Antibody substitutions against an archaeal aromatic ring hydroxylase

The surface that this antibody covered on its target, an archaeal aromatic ring hydroxylase or possibly one domain of it, was mostly loops, with a few helical residues alongside. It offered aliphatic and aromatic side chains, exposed backbone and some acidic groups. All structures and binding effects described here came from computer prediction, and none was measured.

The target sequence was: MVKEEEVWKVLRGIVDPEIGANLVDLGLIYEVRVDNGKDIYVKMTLTIPGCPLMNVLPAMVEEKLSQLEGVGKITVQLTFDPPWTPDRMSKELRELYGW

The starting antibody Fv was: VH: EVQLQESGPSLVKPSQTLSLTCSVTGDSVGRGDNSWIRKFPGNKLEYMGYIYPFGSTNYHPSLKSRISITRDTSKNQYYLQLNSVTTEDTATYYCARDLYDYWGQGTSVTVSS VL: DIVLTQSPATLSVTPGDSVSLSCRASQSVQNLLHWYQQKSHESPRLLIKYATTLNSGIPSRFSGSGSGTDFTLSINSVETEDFGMYFCQQLYSTPWTFGGGTKLEIK

Here is the predicted structure of the unmutated complex.
Amino acid sequence: MVKEEEVWKVLRGIVDPEIGANLVDLGLIYEVRVDNGKDIYVKMTLTIPGCPLMNVLPAMVEEKLSQLEGVGKITVQLTFDPPWTPDRMSKELRELYGW
Amino acid sequence: EVQLQESGPSLVKPSQTLSLTCSVTGDSVGRGDNSWIRKFPGNKLEYMGYIYPFGSTNYHPSLKSRISITRDTSKNQYYLQLNSVTTEDTATYYCARDLYDYWGQGTSVTVSS
Amino acid sequence: DIVLTQSPATLSVTPGDSVSLSCRASQSVQNLLHWYQQKSHESPRLLIKYATTLNSGIPSRFSGSGSGTDFTLSINSVETEDFGMYFCQQLYSTPWTFGGGTKLEIK
């Protein structure tokens, strides 16, 4: 049985290789849902559309989530609405970048 | 709400550098996708480039050797520098933000001897 | 670069007509396609975000449809204020290219 907090933990282990910070602290994860204890939905964004990671990062999320025991269907939806802003970063990251 | 205003020369001689300023109010230049777009005679729009929060820039490949986009957060401005201009650079230049929900009024630049 | 081809180049209509403007991409841009209106002596105005989302403050007579490579901007019952240029733009891959535009003019 997959719990939502397990999904968040996996996502926090995934690093944006251009920035060097994890997806959760960057504020790139807009929504996580687990249906029937197995089917995972993730809505996510990138810091800007059209970057080299646009096809790579969602695929990496799907791959890492597929390693969870008992996982069913995984859906990763990429969106740019609303657009990402630096306010979505964790307090720690904002301080690191002088924000 | 973000407001943008371009400023700079309206006439530049060939081989000189075009320098434009975008003044931003309502949000910090440090937070946005600070972009430059131009419109040629004949109504053709061209993406030129941007500078975004992590300091990274992206430039149109055809301009890469002669374009620079920079920002000054203390003045809340960002800038376009286009080196070695020719008459083909004659256009109206716009600054734009928030994936172009906000546009400046545009500034007409003529490159002529 | 991703090429966006807009058709027709010019569309002549009478106010009250309903019209559709086409934008075709040289490769899939998913839904990362914006539509703009630009009237004479004005800056472009964002009408439709992400192929189908009506931007705030845009009249509901405007709508967008399509995904992948084929996109349509529709205007139900054209009003006199709607005449001008219409551009599509893809945000799928830099450079974020624009289409060549469609001129909507009075017949």
């Amino acid at each position: 049985m997959v719990k939502e907090e397990e999904v968040w933990k996996v996502l926090r282990g995934i690093v944006d290789p251009e920035i060097g910070a994890n997806l959760v602290d960057l504020g790139l994860i807009y929504e996580v849902r687990v249906d029937n204890g197995k089917d995972i939905y993730v809505k996510m964004t990138l810091t800007i559309p059209g970057c080299p990671l646009m096809n790579v990062l969602p695929a990496m999320v799907e791959e890492k989530l597929s390693q969870l025991e008992g996982v069913g269907k995984i859906t990763v939806q990429l969106t740019f609405d609303p657009p990402w802003t630096p306010d979505r970063m964790s307090k720690e990251l904002r301080e690191l970048y002088g924000w | 709400e973000v407001q943008l205003q371009e400023s700079g020369p309206s006439l530049v001689k060939p081989s000189q550098t075009l320098s434009l300023t975008c003044s931003v109010t309502g949000d910090s230049v440090g937070r946005g996708d600070n972009s430059w777009i131009r419109k040629f005679p004949g109504n053709k729009l061209e993406y030129m480039g941007y500078i975004y929060p992590f300091g990274s820039t992206n430039y149109h490949p055809s301009l890469k050797s002669r374009i620079s986009i920079t920002r000054d957060t203390s003045k809340n401005q960002y800038y376009l520098q286009l080196n070695s201009v020719t008459t083909e650079d004659t256009a109206t230049y716009y600054c734009a933000r928030d994936l172009y929900d906000y546009w400046g009024q545009g500034t007409s630049v003529t490159v002529s001897s | 670069d991703i090429v966006l081809t807009q058709s027709p180049a010019t569309l002549s209509v009478t106010p009250g007509d309903s019209v559709s403007l086409s934008c075709r991409a040289s490769q899939s841009v998913q839904n990362l396609l914006h539509w703009y209106q630009q009237k004479s002596h004005e800056s472009p105005r964002l009408l439709i975000k992400y192929a189908t989302t009506l931007n705030s403050g845009i009249p509901s007579r405007f709508s967008g449809s399509g995904s992948g490579t084929d996109f349509t901007l529709s205007i139900n019952s054209v009003e006199t204020e709607d005449f001008g240029m219409y551009f599509c733009q893809q945000l799928y891959s830099t450079p974020w290219t624009f289409g060549g535009g469609t001129k909507l003019e009075i017949k």

Residues were numbered sequentially along each chain, without an antibody scheme. HC and LC mark the heavy and light chains, and all other residues belong to the target.

At the start, HC Y50, Y52 and L99 and LC L91 and W96 gathered around target I48 and P49. HC F54 lay against target I19, T47, W84, M89 and Y97, while HC R31 formed a salt bridge with target D87. LC L32 and Y50 covered target F80. Each mutant was built on the current lead, initially this antibody, and compared with it.

The first mutant, HC Y52→H + HC L99→V + LC T94→L, scored above the starting antibody and became the current lead. In CDR-H2, histidine kept tyrosine's contact with target I48 and added packing and a hydrogen bond to T47, which plausibly suited its compact, polar ring. Valine in CDR-H3 still met target P49. In CDR-L3, where threonine had only grazed target G50, leucine rested on it and made a backbone hydrogen bond. No single substitution could be given the credit.

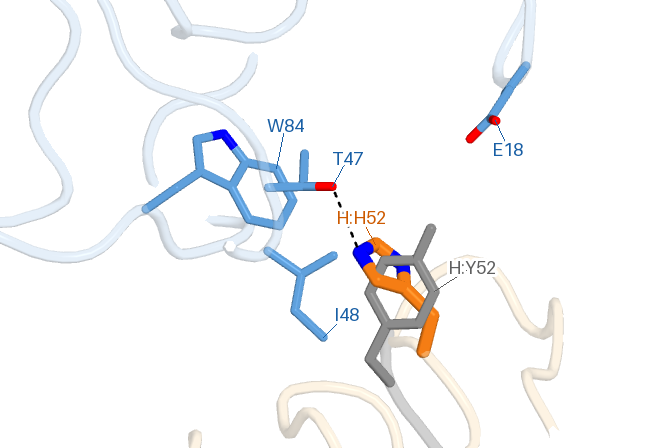
HC Y52→H is shown with target E18, T47, I48 and W84, with the old side chain gray, the new one orange and target residues blue. Only one of the repeated predictions is pictured each time, with dashes for its possible hydrogen bonds; the discussion ignores those that don't recur across predictions.

HC D33→E + LC T53→M was predicted to be neutral, so the lead stayed. The longer acid in CDR-H1 touched target I48 as aspartate had, and methionine in CDR-L2 turned a glancing contact with D81 into packing. The backbone bond from LC L94 to target G50 disappeared, perhaps offsetting any gain.

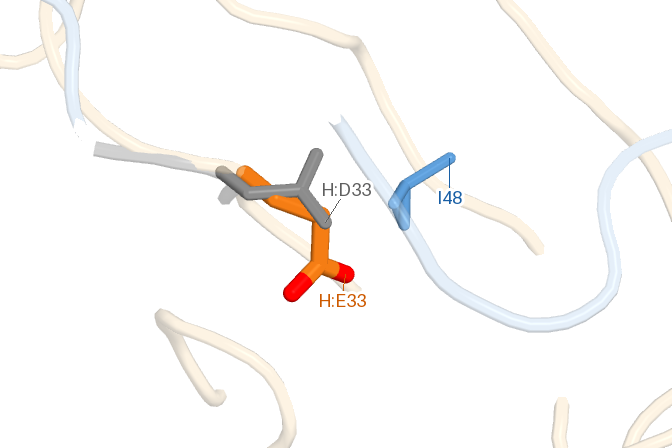
HC D33→E is shown with target I48.

HC P53→F gave a poorer predicted binder and was dropped. Proline in CDR-H2 had touched target P86 and W99, and phenylalanine reached T47 and W84 as well. However, HC F54 lost its own contact with W84, suggesting that the new ring competed with its neighbor.

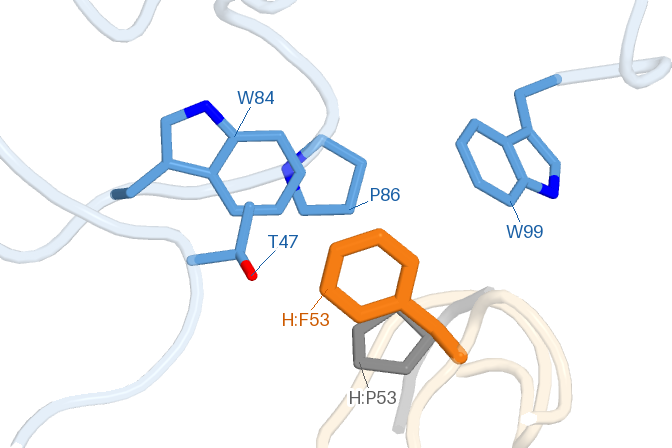
HC P53→F is shown with target T47, W84, P86 and W99.

HC F54→S scored far below the lead. This CDR-H2 phenylalanine had nestled among target I19, L26, W84, M89, Y97 and W99, and with serine the complex could not be modelled reliably. A small polar side chain presumably left that hydrophobic pocket unfilled.

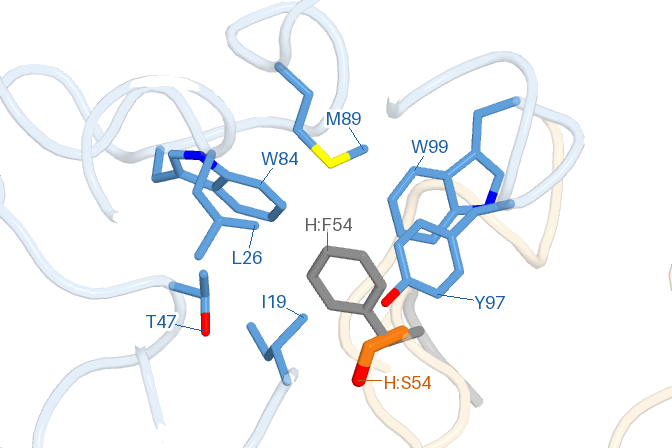
HC F54→S is shown with target I19, L26, T47, W84, M89, Y97 and W99.

HC G30→S + LC Y92→M was predicted to be harmless, though no improvement, and was set aside. Serine gave CDR-H1 a hydrogen bond to target W99, which glycine had only brushed, and methionine in CDR-L3 took over tyrosine's packing on M54. Against that, HC F54 lost target L26, and LC L94 lost its backbone bond.

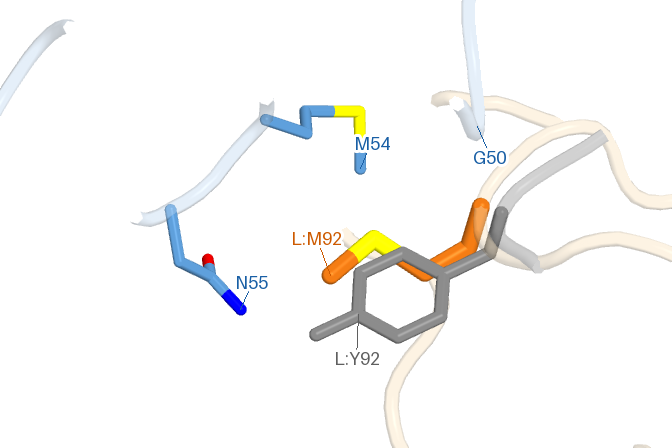
LC Y92→M is shown with target G50, M54 and N55.

With HC R31→K, the score was about level and the lead was unchanged. Lysine preserved the CDR-H1 salt bridge to target D87 and added contact with P86 and W99, while the LC L94 backbone bond was lost. Either positive side chain seemed able to serve the aspartate.

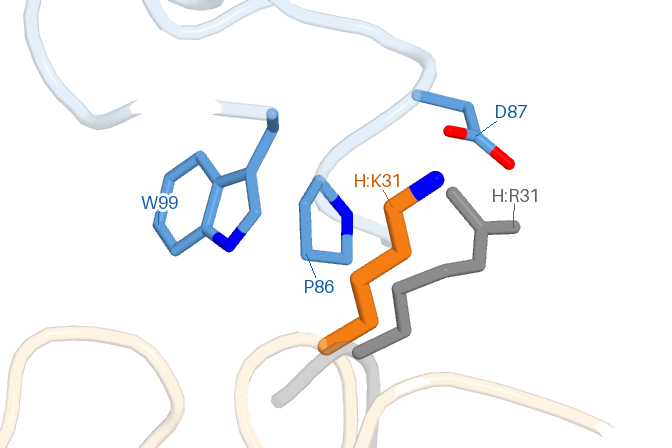
HC R31→K is shown with target P86, D87 and W99.

HC F54→N + LC Y92→E was predicted to be strongly deleterious. No trustworthy binding arrangement emerged, so there were no new contacts to inspect. Putting a polar amide in phenylalanine's pocket was the likelier cause, given the serine result, although an acid in place of the tyrosine on target M54 may have contributed.

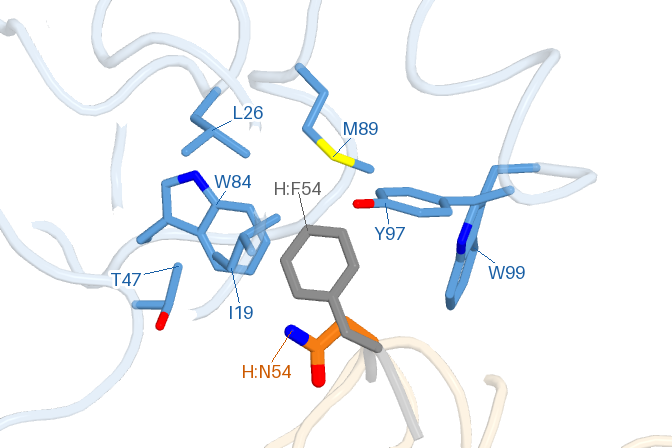
HC F54→N is shown with target I19, L26, T47, W84, M89, Y97 and W99.

HC G30→T + HC V99→L was predicted to be neutral and was not kept. Threonine only skimmed target P86 and W99, hardly more than glycine had done, and HC P53 lost touch with W99. Leucine met target P49 just as valine had, so either aliphatic residue appeared to fit.

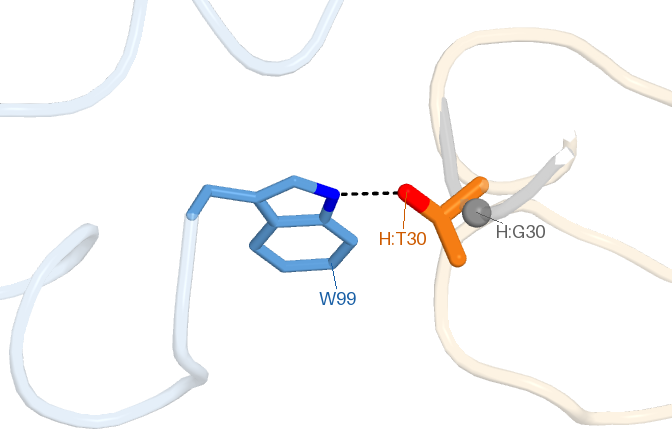
HC G30→T is shown with target W99.

LC W96→Y gave a better predicted binder and became the lead. Tryptophan in CDR-L3 had lain against target I48 and P49. Tyrosine gave up I48, kept P49 and hydrogen-bonded to its backbone. This substitution came alone, so the gain was its own, probably because the hydroxyl could satisfy an exposed backbone carbonyl.

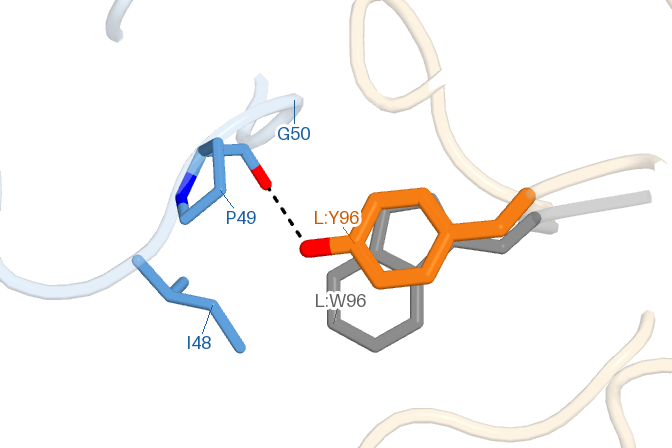
LC W96→Y is shown with target I48, P49 and G50.

HC D33→P + LC Y92→N was predicted to be helpful, and both were carried forward. Proline touched target I48 as aspartate had, while asparagine exchanged tyrosine's packing on M54 for faint contact with G50 and M54. The contacts did not explain the gain. Removing a charge beside an isoleucine, or stiffening CDR-H1, may have helped.

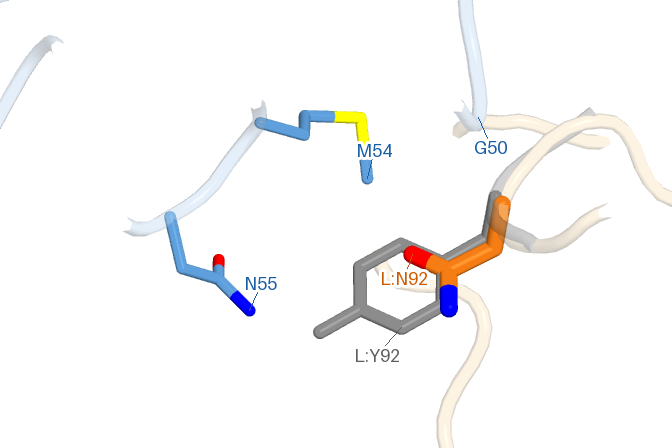
LC Y92→N is shown with target G50, M54 and N55.

HC G30→T + HC Y100→S scored above the lead and replaced it. This time threonine hydrogen-bonded to target W99, where glycine had made only slight contact. Neither residue at HC 100, in CDR-H3, steadily touched the target, but neighboring HC V99 gained I48, while HC P53 lost target W99. Since serine and threonine at HC 30 had both appeared in neutral mutants, an indirect effect through CDR-H3 was possible, though not isolated.

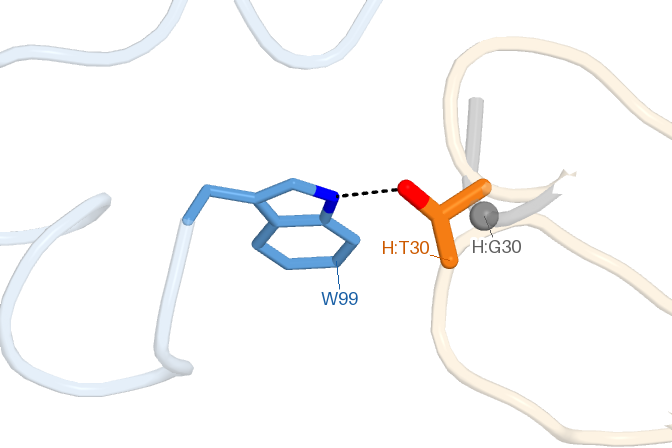
HC G30→T is shown with target W99.

HC F54→Y + LC Y96→V made a much poorer predicted binder, and no dependable complex was obtained. Tyrosine would have brought a hydroxyl into the hydrophobic pocket, and valine could not have made the side-chain hydrogen bond to target P49. Either change, or both, could have been responsible.

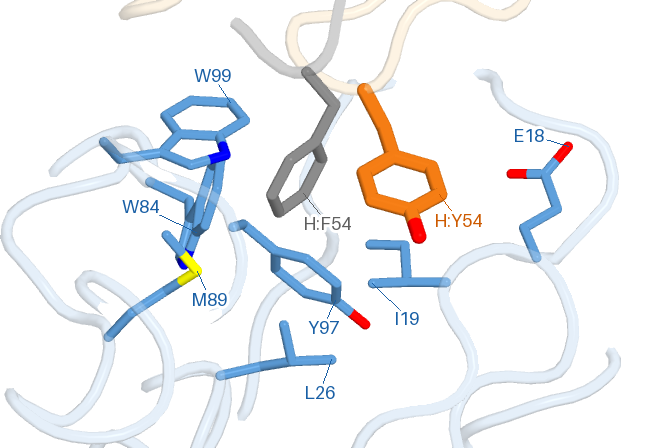
HC F54→Y is shown with target E18, I19, L26, W84, M89, Y97 and W99.

HC R31→Y + LC L91→Y was predicted to be harmful and was discarded. Arginine had rested on target T85 and paired with D87. Tyrosine lay against P86 and D87 and offered D87 only an uncharged hydrogen bond. In CDR-L3, the other tyrosine retained leucine's contact with target P49 and backbone bond to G50, but HC V99 lost I48. The missing salt bridge was a reasonable suspect, as was crowding by the larger LC residue.

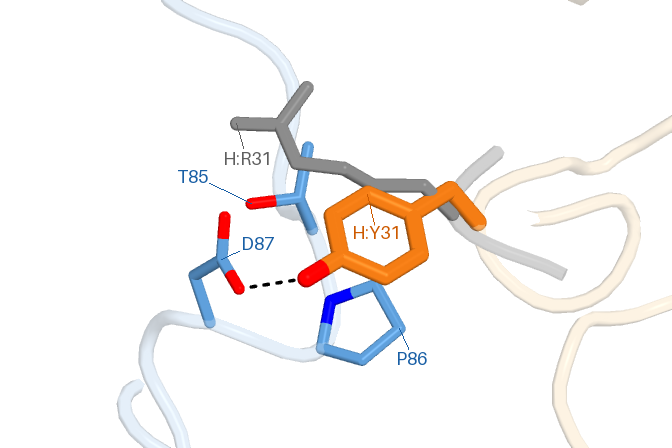
HC R31→Y is shown with target T85, P86 and D87.

LC L94→I scored about the same as the lead, which was retained. Isoleucine barely reached target G50, where leucine had packed, and LC Y96 lost its packing on P49. That loosening was apparently tolerated.

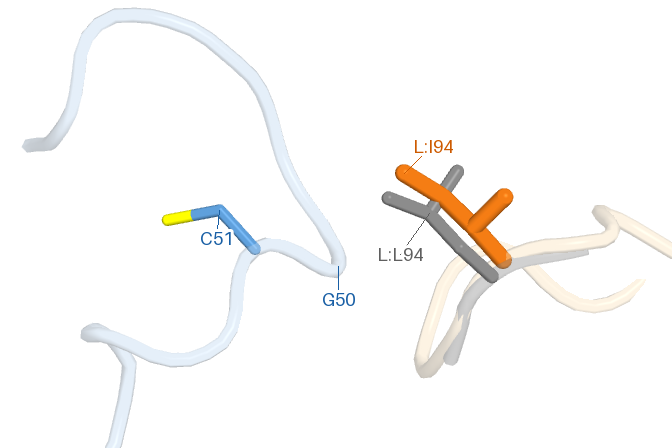
LC L94→I is shown with target G50 and C51.

HC T30→Y + LC L94→W + LC Y96→S scored far below the lead. Tyrosine lost threonine's hydrogen bond to target W99, tryptophan lay on C51 and P52 instead of G50, and serine abandoned P49. The antibody appeared to shift: HC Y50 gained target E18 and C51, and HC H52 gained I19, but HC P53 and F54 both lost W84, and HC V99 lost I48. The new contacts seemed a poor exchange for the old ones.

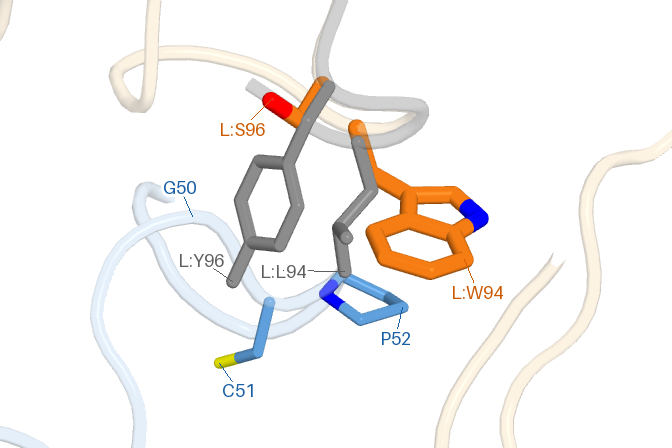
LC L94→W and LC Y96→S are shown with target G50, C51 and P52, with the old binder laid onto the new pose.

HC H52→S + HC V99→K was predicted to be very harmful. Serine kept none of histidine's hold on target T47 and I48. Lysine still touched P49 and bonded to the T47 backbone, but lost I48 and brought a charge to a largely nonpolar patch, which was probably costly. LC L94 gained target C51, while framework residue LC K49 lost a salt bridge to D81.

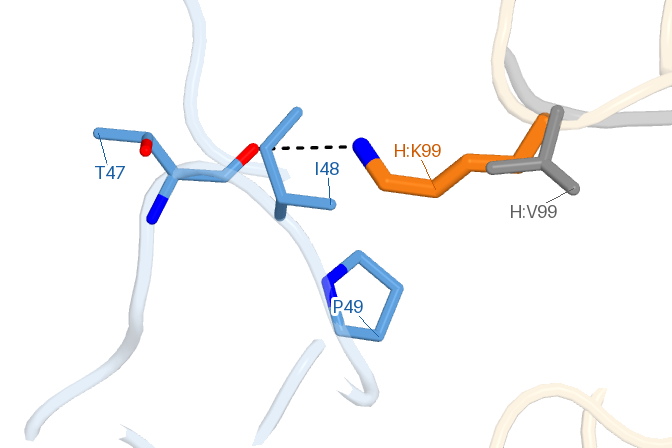
HC V99→K is shown with target T47, I48 and P49.

The best design was therefore the lead established by HC G30→T + HC Y100→S. It also carried HC D33→P + HC Y52→H + HC L99→V and LC Y92→N + LC T94→L + LC W96→Y. It scored far above the start, with a confidently predicted interface.

Its sequence was: VH: EVQLQESGPSLVKPSQTLSLTCSVTGDSVTRGPNSWIRKFPGNKLEYMGYIHPFGSTNYHPSLKSRISITRDTSKNQYYLQLNSVTTEDTATYYCARDVSDYWGQGTSVTVSS VL: DIVLTQSPATLSVTPGDSVSLSCRASQSVQNLLHWYQQKSHESPRLLIKYATTLNSGIPSRFSGSGSGTDFTLSINSVETEDFGMYFCQQLNSLPYTFGGGTKLEIK

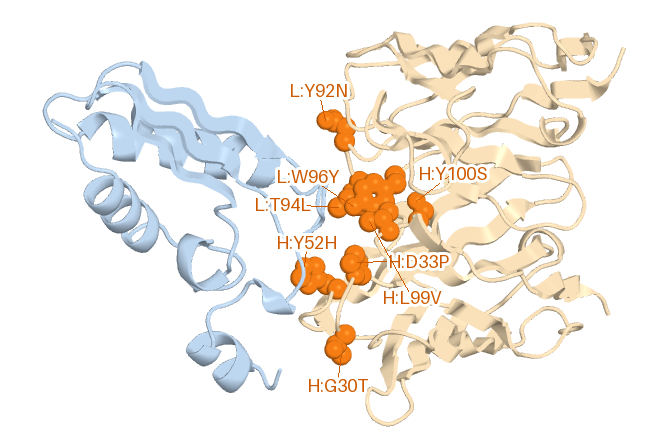
The whole final complex is shown with the target pale blue, the binder pale orange and the side chains that differ from the start as orange spheres.

Taken together, the predictions favored phenylalanine at HC 54, in the pocket formed by target I19, W84, M89, Y97 and W99, with a compact proline beside it at HC 53. Around target T47 to G50, they favored tyrosine at LC 96 for the backbone hydrogen bond, histidine at HC 52, and aliphatic side chains at HC 99, LC 91 and LC 94, although only the tyrosine's benefit was isolated. At the edges, the preferred design placed a positive charge at HC 31 against target D87, a small hydroxyl at HC 30 by target W99, and LC L32, K49 and Y50 over target F80 and D81.

The predictions argued against polar replacements at HC 54 and bulk at HC 53. From combined substitutions only, they also argued against shrinking HC 52 or LC 96, charging HC 99 and giving up the salt bridge at HC 31.